The target is the flagellar FliJ protein from Hyphomicrobiales.

Target sequence: MADKRLKSLERMLAIQSRMRSLAEWRQQAIQRQAAAARDESHALVAALNGDGLINSLFTDVTARRLHRVSVEIAGLNEQAAVQAREVARETGREKRAAKLADQARRGQHRTDQDKALLDIMESQEGKRAASLE

Starting minibinder sequence: DDSSRSDELFEMVRSMIAPFREFARSGSFSPPEKEPALEIFQELFDLLYDESEENGFDPEEFERPMREMFQVGEDLARA

Backbone model:
């Protein structure tokens, strides 16, 4: 009945919360990869602009690596944008699931209160009947 | 009002399947992602199965999500 439905909705909310957490974990992983790639890019730029002796072979290797890292950063930024939308979808679904569970929880609480009131009323009626005997 | 509440649960379950289909379709899970995703998927499948048993079988309301869950499960096992 209502108690079973509340349990089902709470199970659904717990599953959805884990799905949101997984999506956030993936987002953080992509963000860490992007940060590492940007740090490497900065180091390569510093190497190209650095003091000291630089020959054409070292400069060429460094420039080619910088290009590959730049392509990687662009790909990671695109992945991050996609993942941010996924996190937003999971968060929205979690909020909807929480609302459904809240509505069911409040309904169950009212039912419990109504039953407790009826039990009190029946107890009072029993005491009255017993005292008349 | 009972059919309306069944539709809401059904709608939520349908919307929760899509991320797992994307995981399976990508074919590329990082090792830390695969096991948690499979655990979550199993919990979602168990919920749908329990609801179909407890509320009696309604083929029209549960057939499509059950079929999608079986397909996603097969895809995840291969991934």

All structures and outcomes described here are computed predictions, and none has been measured.

## Step 1: E33Q

The first substitution is E33Q, and predicted binding improves. In the binder's second helix, Glu33 lies against the target's Trp25 and Arg26 and forms a salt bridge with that arginine. Gln33, similar in size but uncharged, keeps the packing and gives up the bridge. The ion pair thus seems dispensable, although the contacts do not explain the gain. E33Q is carried forward, and this design becomes the incumbent.

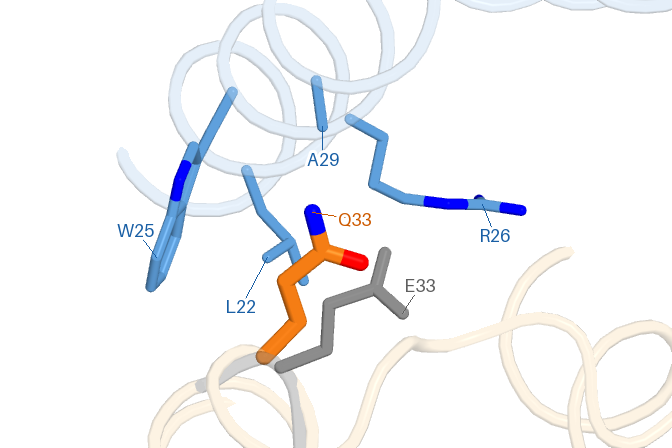
E33Q near the target's Leu22, Trp25, Arg26 and Ala29, with the old side chain gray, the new one orange and target residues blue. Each close-up shows one of several predicted models, with close polar atoms joined by dashes; the text counts only contacts that most of the models share.

## Step 2: E8Y

With E8Y in place, predicted binding is far weaker than for the incumbent. Glu8, in the binder's first helix, rests against the target's Leu100. Tyrosine might seem a natural partner for leucine, yet the variant has no reliable modelled placement on the target. The ring may be too bulky, or the negative charge may matter on this arginine-rich surface. Glu8 stays.

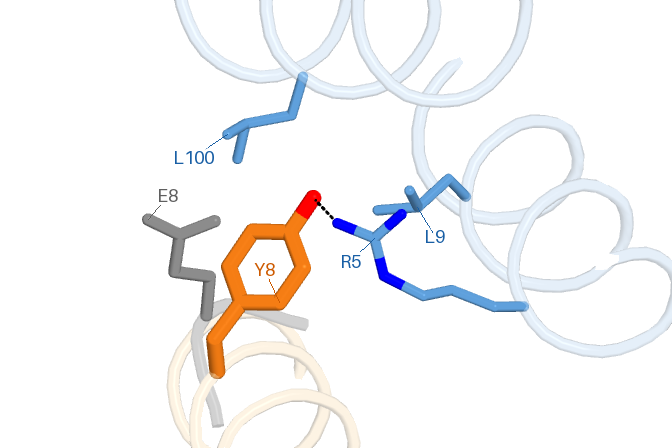
E8Y with the target's Arg5, Leu9 and Leu100.

## Step 3: M12D

The M12D variant is predicted to be strongly destabilizing for binding. The binder's Met12, in the first helix, nestles among the target's Met12, Arg93, Arg96, Ala97 and Leu100. With aspartate, no dependable complex emerges. Nearby arginines do not necessarily call for an acid: their long stems also offer nonpolar surface, which methionine probably covers far better than a short, charged group can. Methionine is retained.

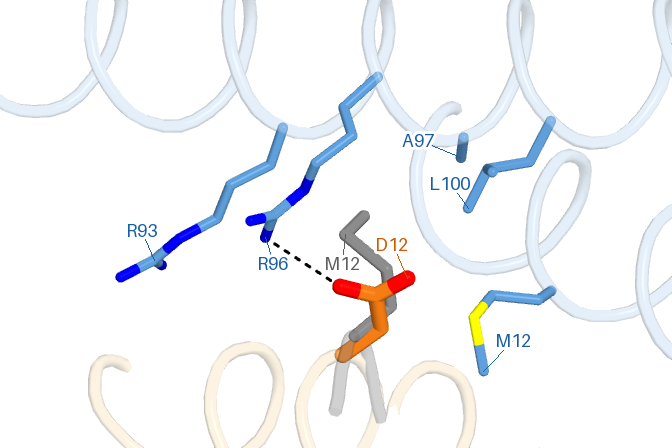
The binder's M12D among the target's Met12, Arg93, Arg96, Ala97 and Leu100.

## Step 4: E51Y

E51Y is expected to leave affinity essentially intact. Glu51, in the binder's second helix, hydrogen-bonds to the target's Ser8, whereas Tyr51 simply leans on it. The binder's Leu9 also shifts its contact from the target's Met12 to Ser8. The hydrogen bond appears replaceable by packing, but the exchange brings no advantage and is not adopted.

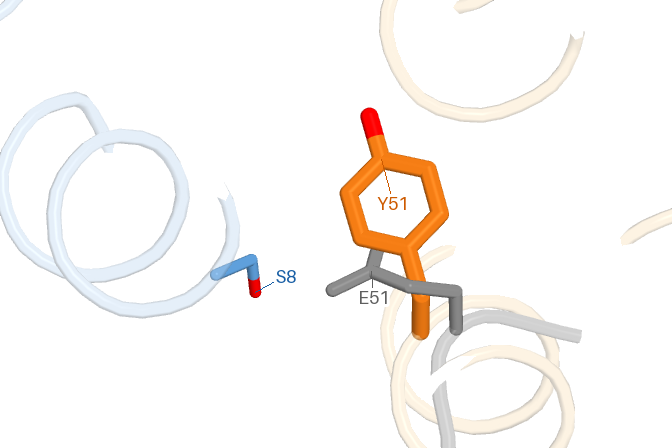
E51Y beside the target's Ser8.

## Step 5: L9I

With L9I, the model engages the target about as well as the incumbent does. The binder's Leu9, in the first helix, touches the target's Leu9 and Met12. Isoleucine, equally hydrophobic but branched closer to the backbone, reaches only the target's Leu9. That lost contact seems to matter little, and the incumbent stands.

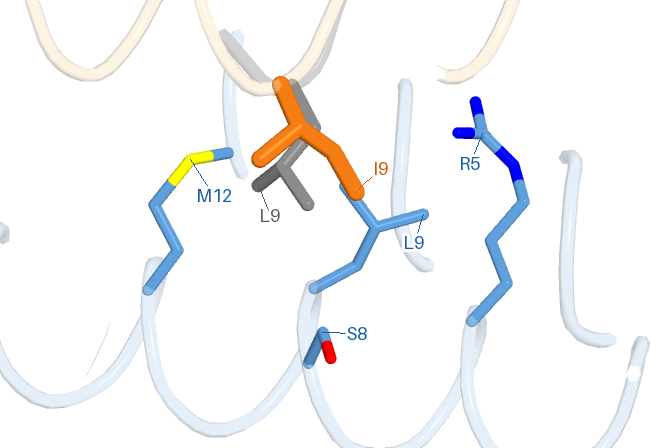
The binder's L9I with the target's Arg5, Ser8, Leu9 and Met12.

## Step 6: I40D

Next comes I40D, and predicted binding worsens sharply. Ile40 projects from the binder's second helix onto the target's Arg18, Met19 and Leu22. The aspartate variant cannot be placed with confidence. Burying a carboxylate against methionine and leucine would strip away its water, a cost that the neighboring arginine presumably cannot repay. Ile40 stays.

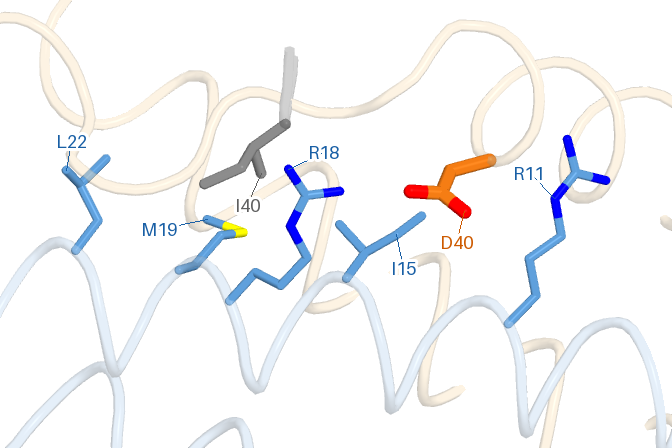
I40D, with the variant laid onto the earlier design's pose, near the target's Arg11, Ile15, Arg18, Met19 and Leu22.

## Step 7: E43D

With E43D in place, computed binding is about the same as the incumbent's. Glu43, in the binder's second helix, packs against the target's Ile15 and pairs with its Arg18. The shorter aspartate does both jobs, although the binder's Glu39 loses its own salt bridge to Arg18. Either acid apparently serves at position 43, and the incumbent is unchanged.

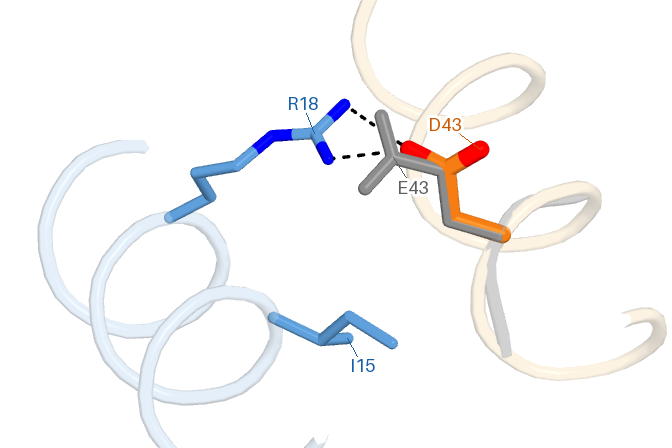
E43D with the target's Ile15 and Arg18.

## Step 8: L44V

L44V is predicted to destabilize the complex severely. Leu44, in the binder's second helix, meets the target's Ile15, which the shorter valine only grazes. In the first helix, the binder's Met12 also loses the target's Arg93, and its Met16 loses the target's Gln16. These wider changes suggest that leucine's shape helps position both binder helices. Leu44 is kept.

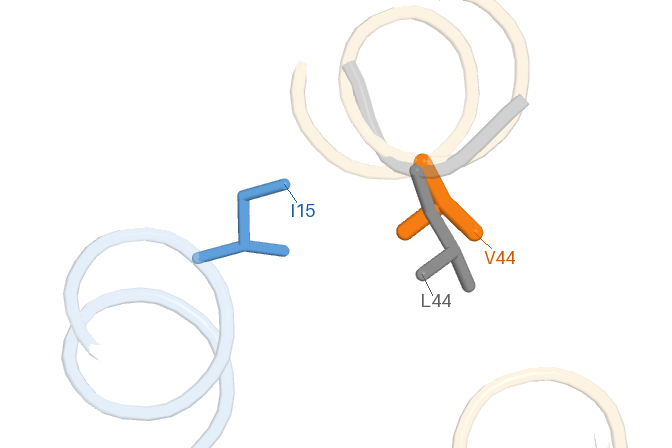
L44V beside the target's Ile15.

## Step 9: F20Y

F20Y is expected to lower affinity greatly. Phe20, in the binder's first helix, sits against the target's Met19, a favorable pairing of an aromatic ring with a sulfur-containing chain. Tyrosine adds only a hydroxyl, yet the model finds no convincing bound arrangement. The site may lack room or a hydrogen-bond partner for that group. The substitution is dropped.

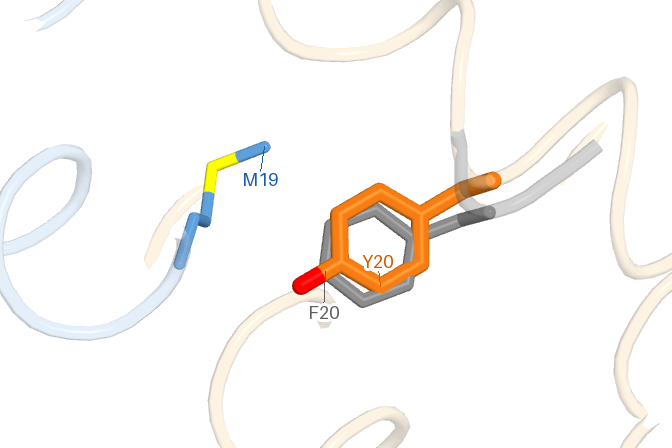
F20Y beside the target's Met19.

## Step 10: E43A

With E43A, the target is predicted to be engaged less well than by the incumbent. Alanine still touches the target's Ile15 but cannot form the binder's Glu43 salt bridge to the target's Arg18. Since aspartate preserves both that bridge and predicted binding, the charge is probably what helps here. Glu43 remains.

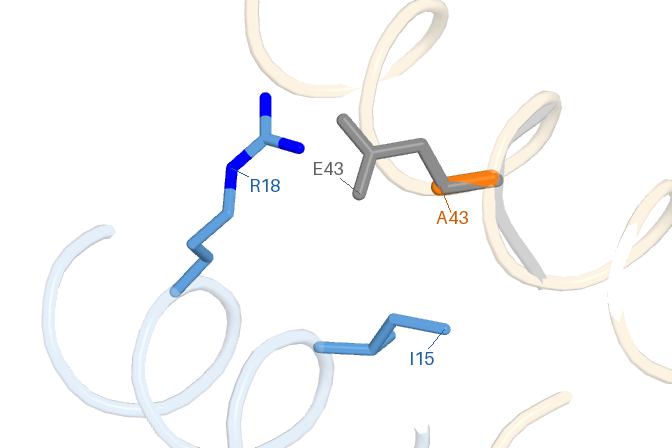
E43A with the target's Ile15 and Arg18.

## Step 11: L44M

The substitution is now L44M, and predicted binding falls steeply. Like leucine, methionine contacts the target's Ile15, but the surroundings shift. The binder's Phe23 and Gln33 gain the target's Ala23 and Leu22, respectively. Meanwhile the binder's Met12 loses the target's Arg93, and its Met16 loses the target's Gln16 and Met19. Taken with valine, this suggests that position 44 needs leucine's particular shape as well as its hydrophobicity. Leucine stays.

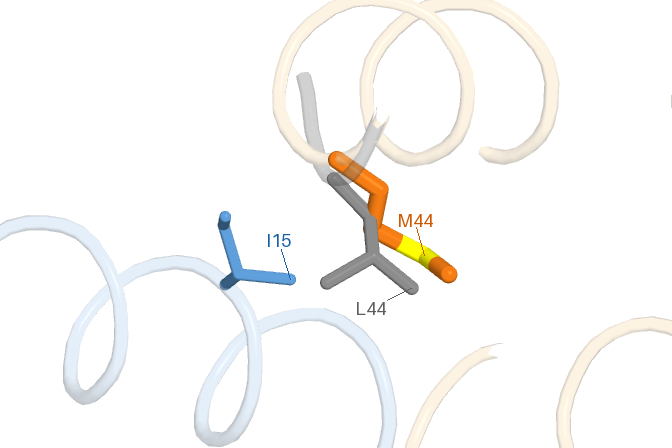
L44M beside the target's Ile15.

## Step 12: F20L

With F20L in place, modelled binding is much weaker than for the incumbent. Leucine scarcely reaches the target's Met19, on which the binder's Phe20 rests. The binder also loses the Glu43 bridge to the target's Arg18 and the Leu44 contact with the target's Ile15. A smaller side chain may leave this space underfilled, just as tyrosine may overfill it. Phe20 is retained.

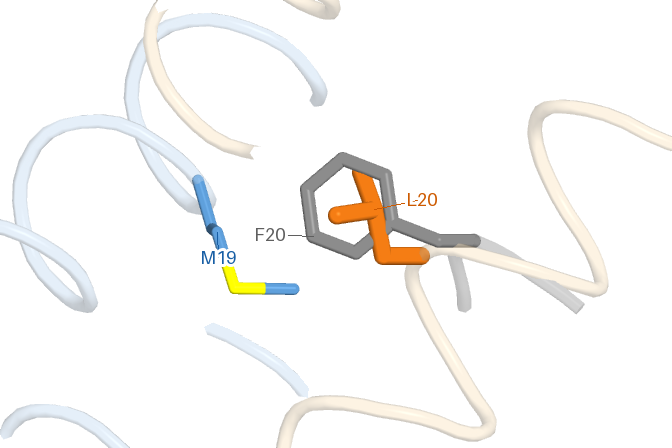
F20L beside the target's Met19.

## Step 13: E39W

The E39W variant is computed to be highly destabilizing for binding. Glu39, in the binder's second helix, forms a salt bridge with the target's Arg18. Tryptophan instead spreads over the target's Ala14, Ile15 and Arg18. Elsewhere, the binder's Pro19 and Gln33 gain the target's Arg93 and Leu22, respectively, but its Met12 loses the target's Arg93 and Arg96. A backbone hydrogen bond between binder Arg5 and target Arg5 also disappears.

The Glu39 bridge is lost harmlessly in step 7, so the likelier problem is a bulky ring unsettling the fit. The incumbent stands.

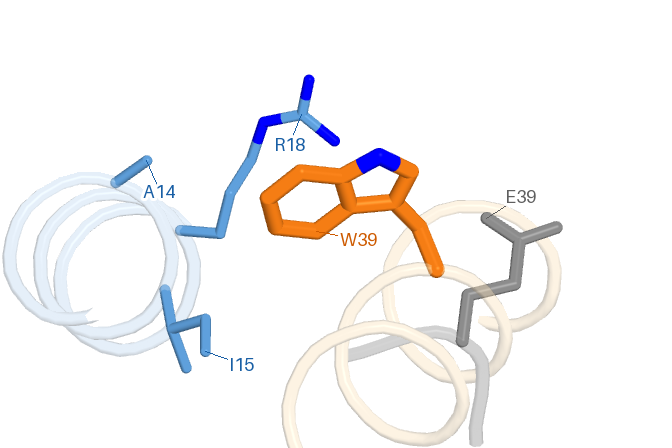
E39W with the target's Ala14, Ile15 and Arg18.

## Step 14: E51D

E51D is expected to reduce affinity substantially. The binder's Asp51 hydrogen-bonds to the target's Ser8 just as Glu51 does, so the contacts do not account for the drop. Tyrosine is tolerated here without that bond, which hints that reach, or aspartate's poor helix propensity, matters more than the bond itself. Glu51 stays.

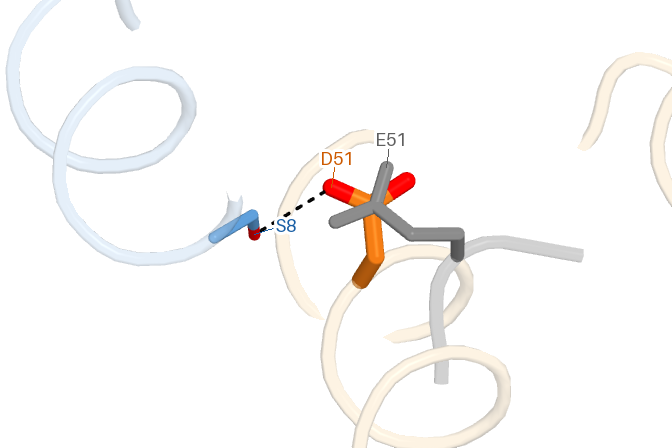
E51D beside the target's Ser8.

## Step 15: F20I

With F20I, the target is predicted to be engaged far worse than by the incumbent. Isoleucine keeps the contact with the target's Met19, and the binder's Pro19 and Gln33 pick up the target's Arg93 and Leu22, respectively. However, the binder's Met12 and Ser15 both let go of the target's Arg93, and its Met16 leaves the target's Met19. Together with tyrosine and leucine, this points to a site fitted to a flat, wholly nonpolar ring. Phenylalanine is kept.

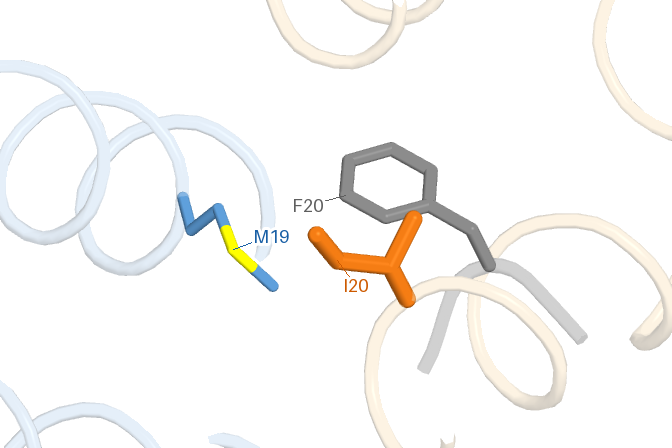
F20I beside the target's Met19.

## Step 16: P36E

Here the substitution is P36E, and predicted binding improves. Pro36, in the binder's second helix, touches the target's Trp25. Glu36 instead forms a salt bridge with the target's Arg18 and lays its stem against the target's Leu22. The binder's Ser26 and the backbone at its Ser28 gain hydrogen bonds to the target's Arg26, while its Pro19 gains the target's Arg93.

There are losses too: the binder's Ser15 hydrogen bond to the target's Arg93, its Glu43 bridge to Arg18 and its Leu44 contact with Ile15. Glutamate plausibly helps by combining charge pairing with packing, and removing proline may also relax the helix. P36E joins E33Q in the new incumbent.

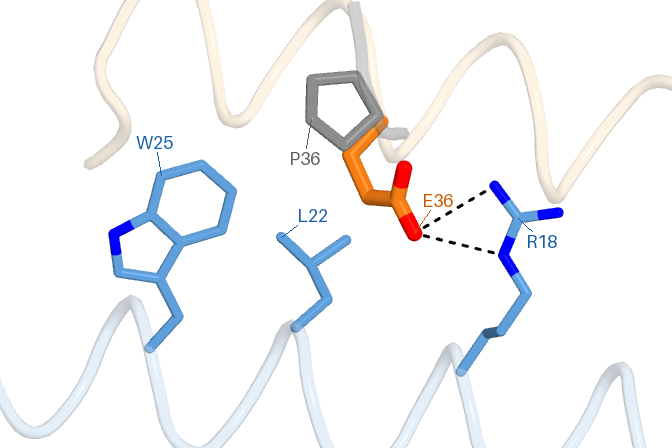
P36E with the target's Arg18, Leu22 and Trp25.

## Step 17: D2N

With D2N in place, predicted binding is about the same as for the incumbent. Position 2 lies in the loop at the binder's N-terminus, and neither aspartate nor asparagine makes lasting contact with the target. That probably explains why removing the charge has so little effect. The substitution is not carried forward.

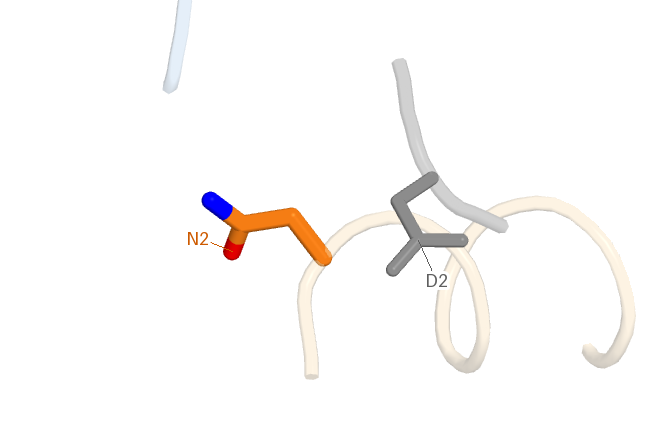
D2N, with the old binder laid onto the new pose and no target residue close enough to be drawn.

## Step 18: L9I

L9I, now on the E33Q/P36E background, is predicted to be neutral for binding. As in step 5, the binder's Ile9 keeps the target's Leu9 and loses the target's Met12. The position seems to accept either isomer in both settings, and leucine remains.

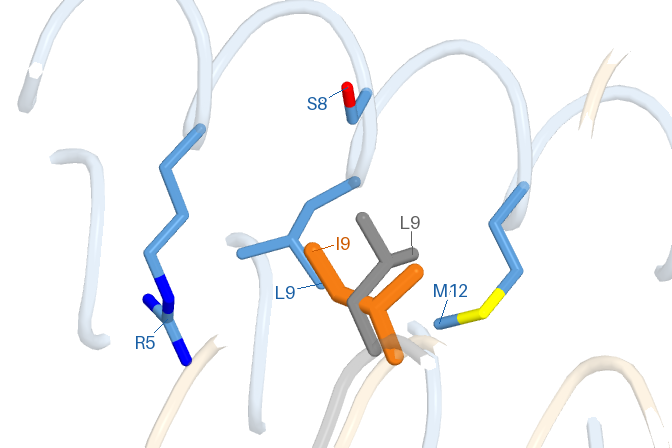
The binder's L9I on the E33Q/P36E background, with the target's Arg5, Ser8, Leu9 and Met12.

## The resulting design

The best design overall is E33Q/P36E. It is predicted to bind far better than the starting minibinder, and its interface is modelled with confidence.

Final sequence: DDSSRSDELFEMVRSMIAPFREFARSGSFSPPQKEEALEIFQELFDLLYDESEENGFDPEEFERPMREMFQVGEDLARA

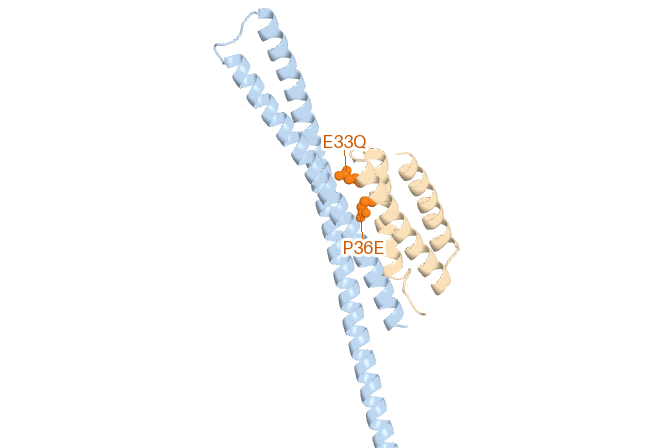
The whole final complex, with the target pale blue, the binder pale orange and the side chains that differ from the start as orange spheres.

## What the target wants

The predictions favor a closely fitted nonpolar center, formed by the binder's first two helices over the target's Met12, Ile15, Met19 and Leu22. They favor binder methionine at 12, phenylalanine at 20, isoleucine at 40 and leucine at 44, even though Leu44's direct contact is absent from the final model. The binder's Met16 and Leu47 also pack broadly here, but their roles are untested.

Around this center, the predictions favor acids facing the target's Arg18, supplied in the final design by the binder's Glu36 and Glu39. An acid at binder position 43 is preferred to alanine, at least before Glu36 arrives. Charge pairing is not always the best choice: neutral Gln33 in the binder outperforms glutamate beside the target's Trp25 and Arg26. Binder position 9 accepts leucine or isoleucine, 51 accepts glutamate or tyrosine, and 2 accepts aspartate or asparagine.

The changes to avoid in the binder, by these predictions, are aspartate at 12, 40 or 51, tyrosine at 8, tryptophan at 39, and even conservative-looking replacements of Phe20 or Leu44.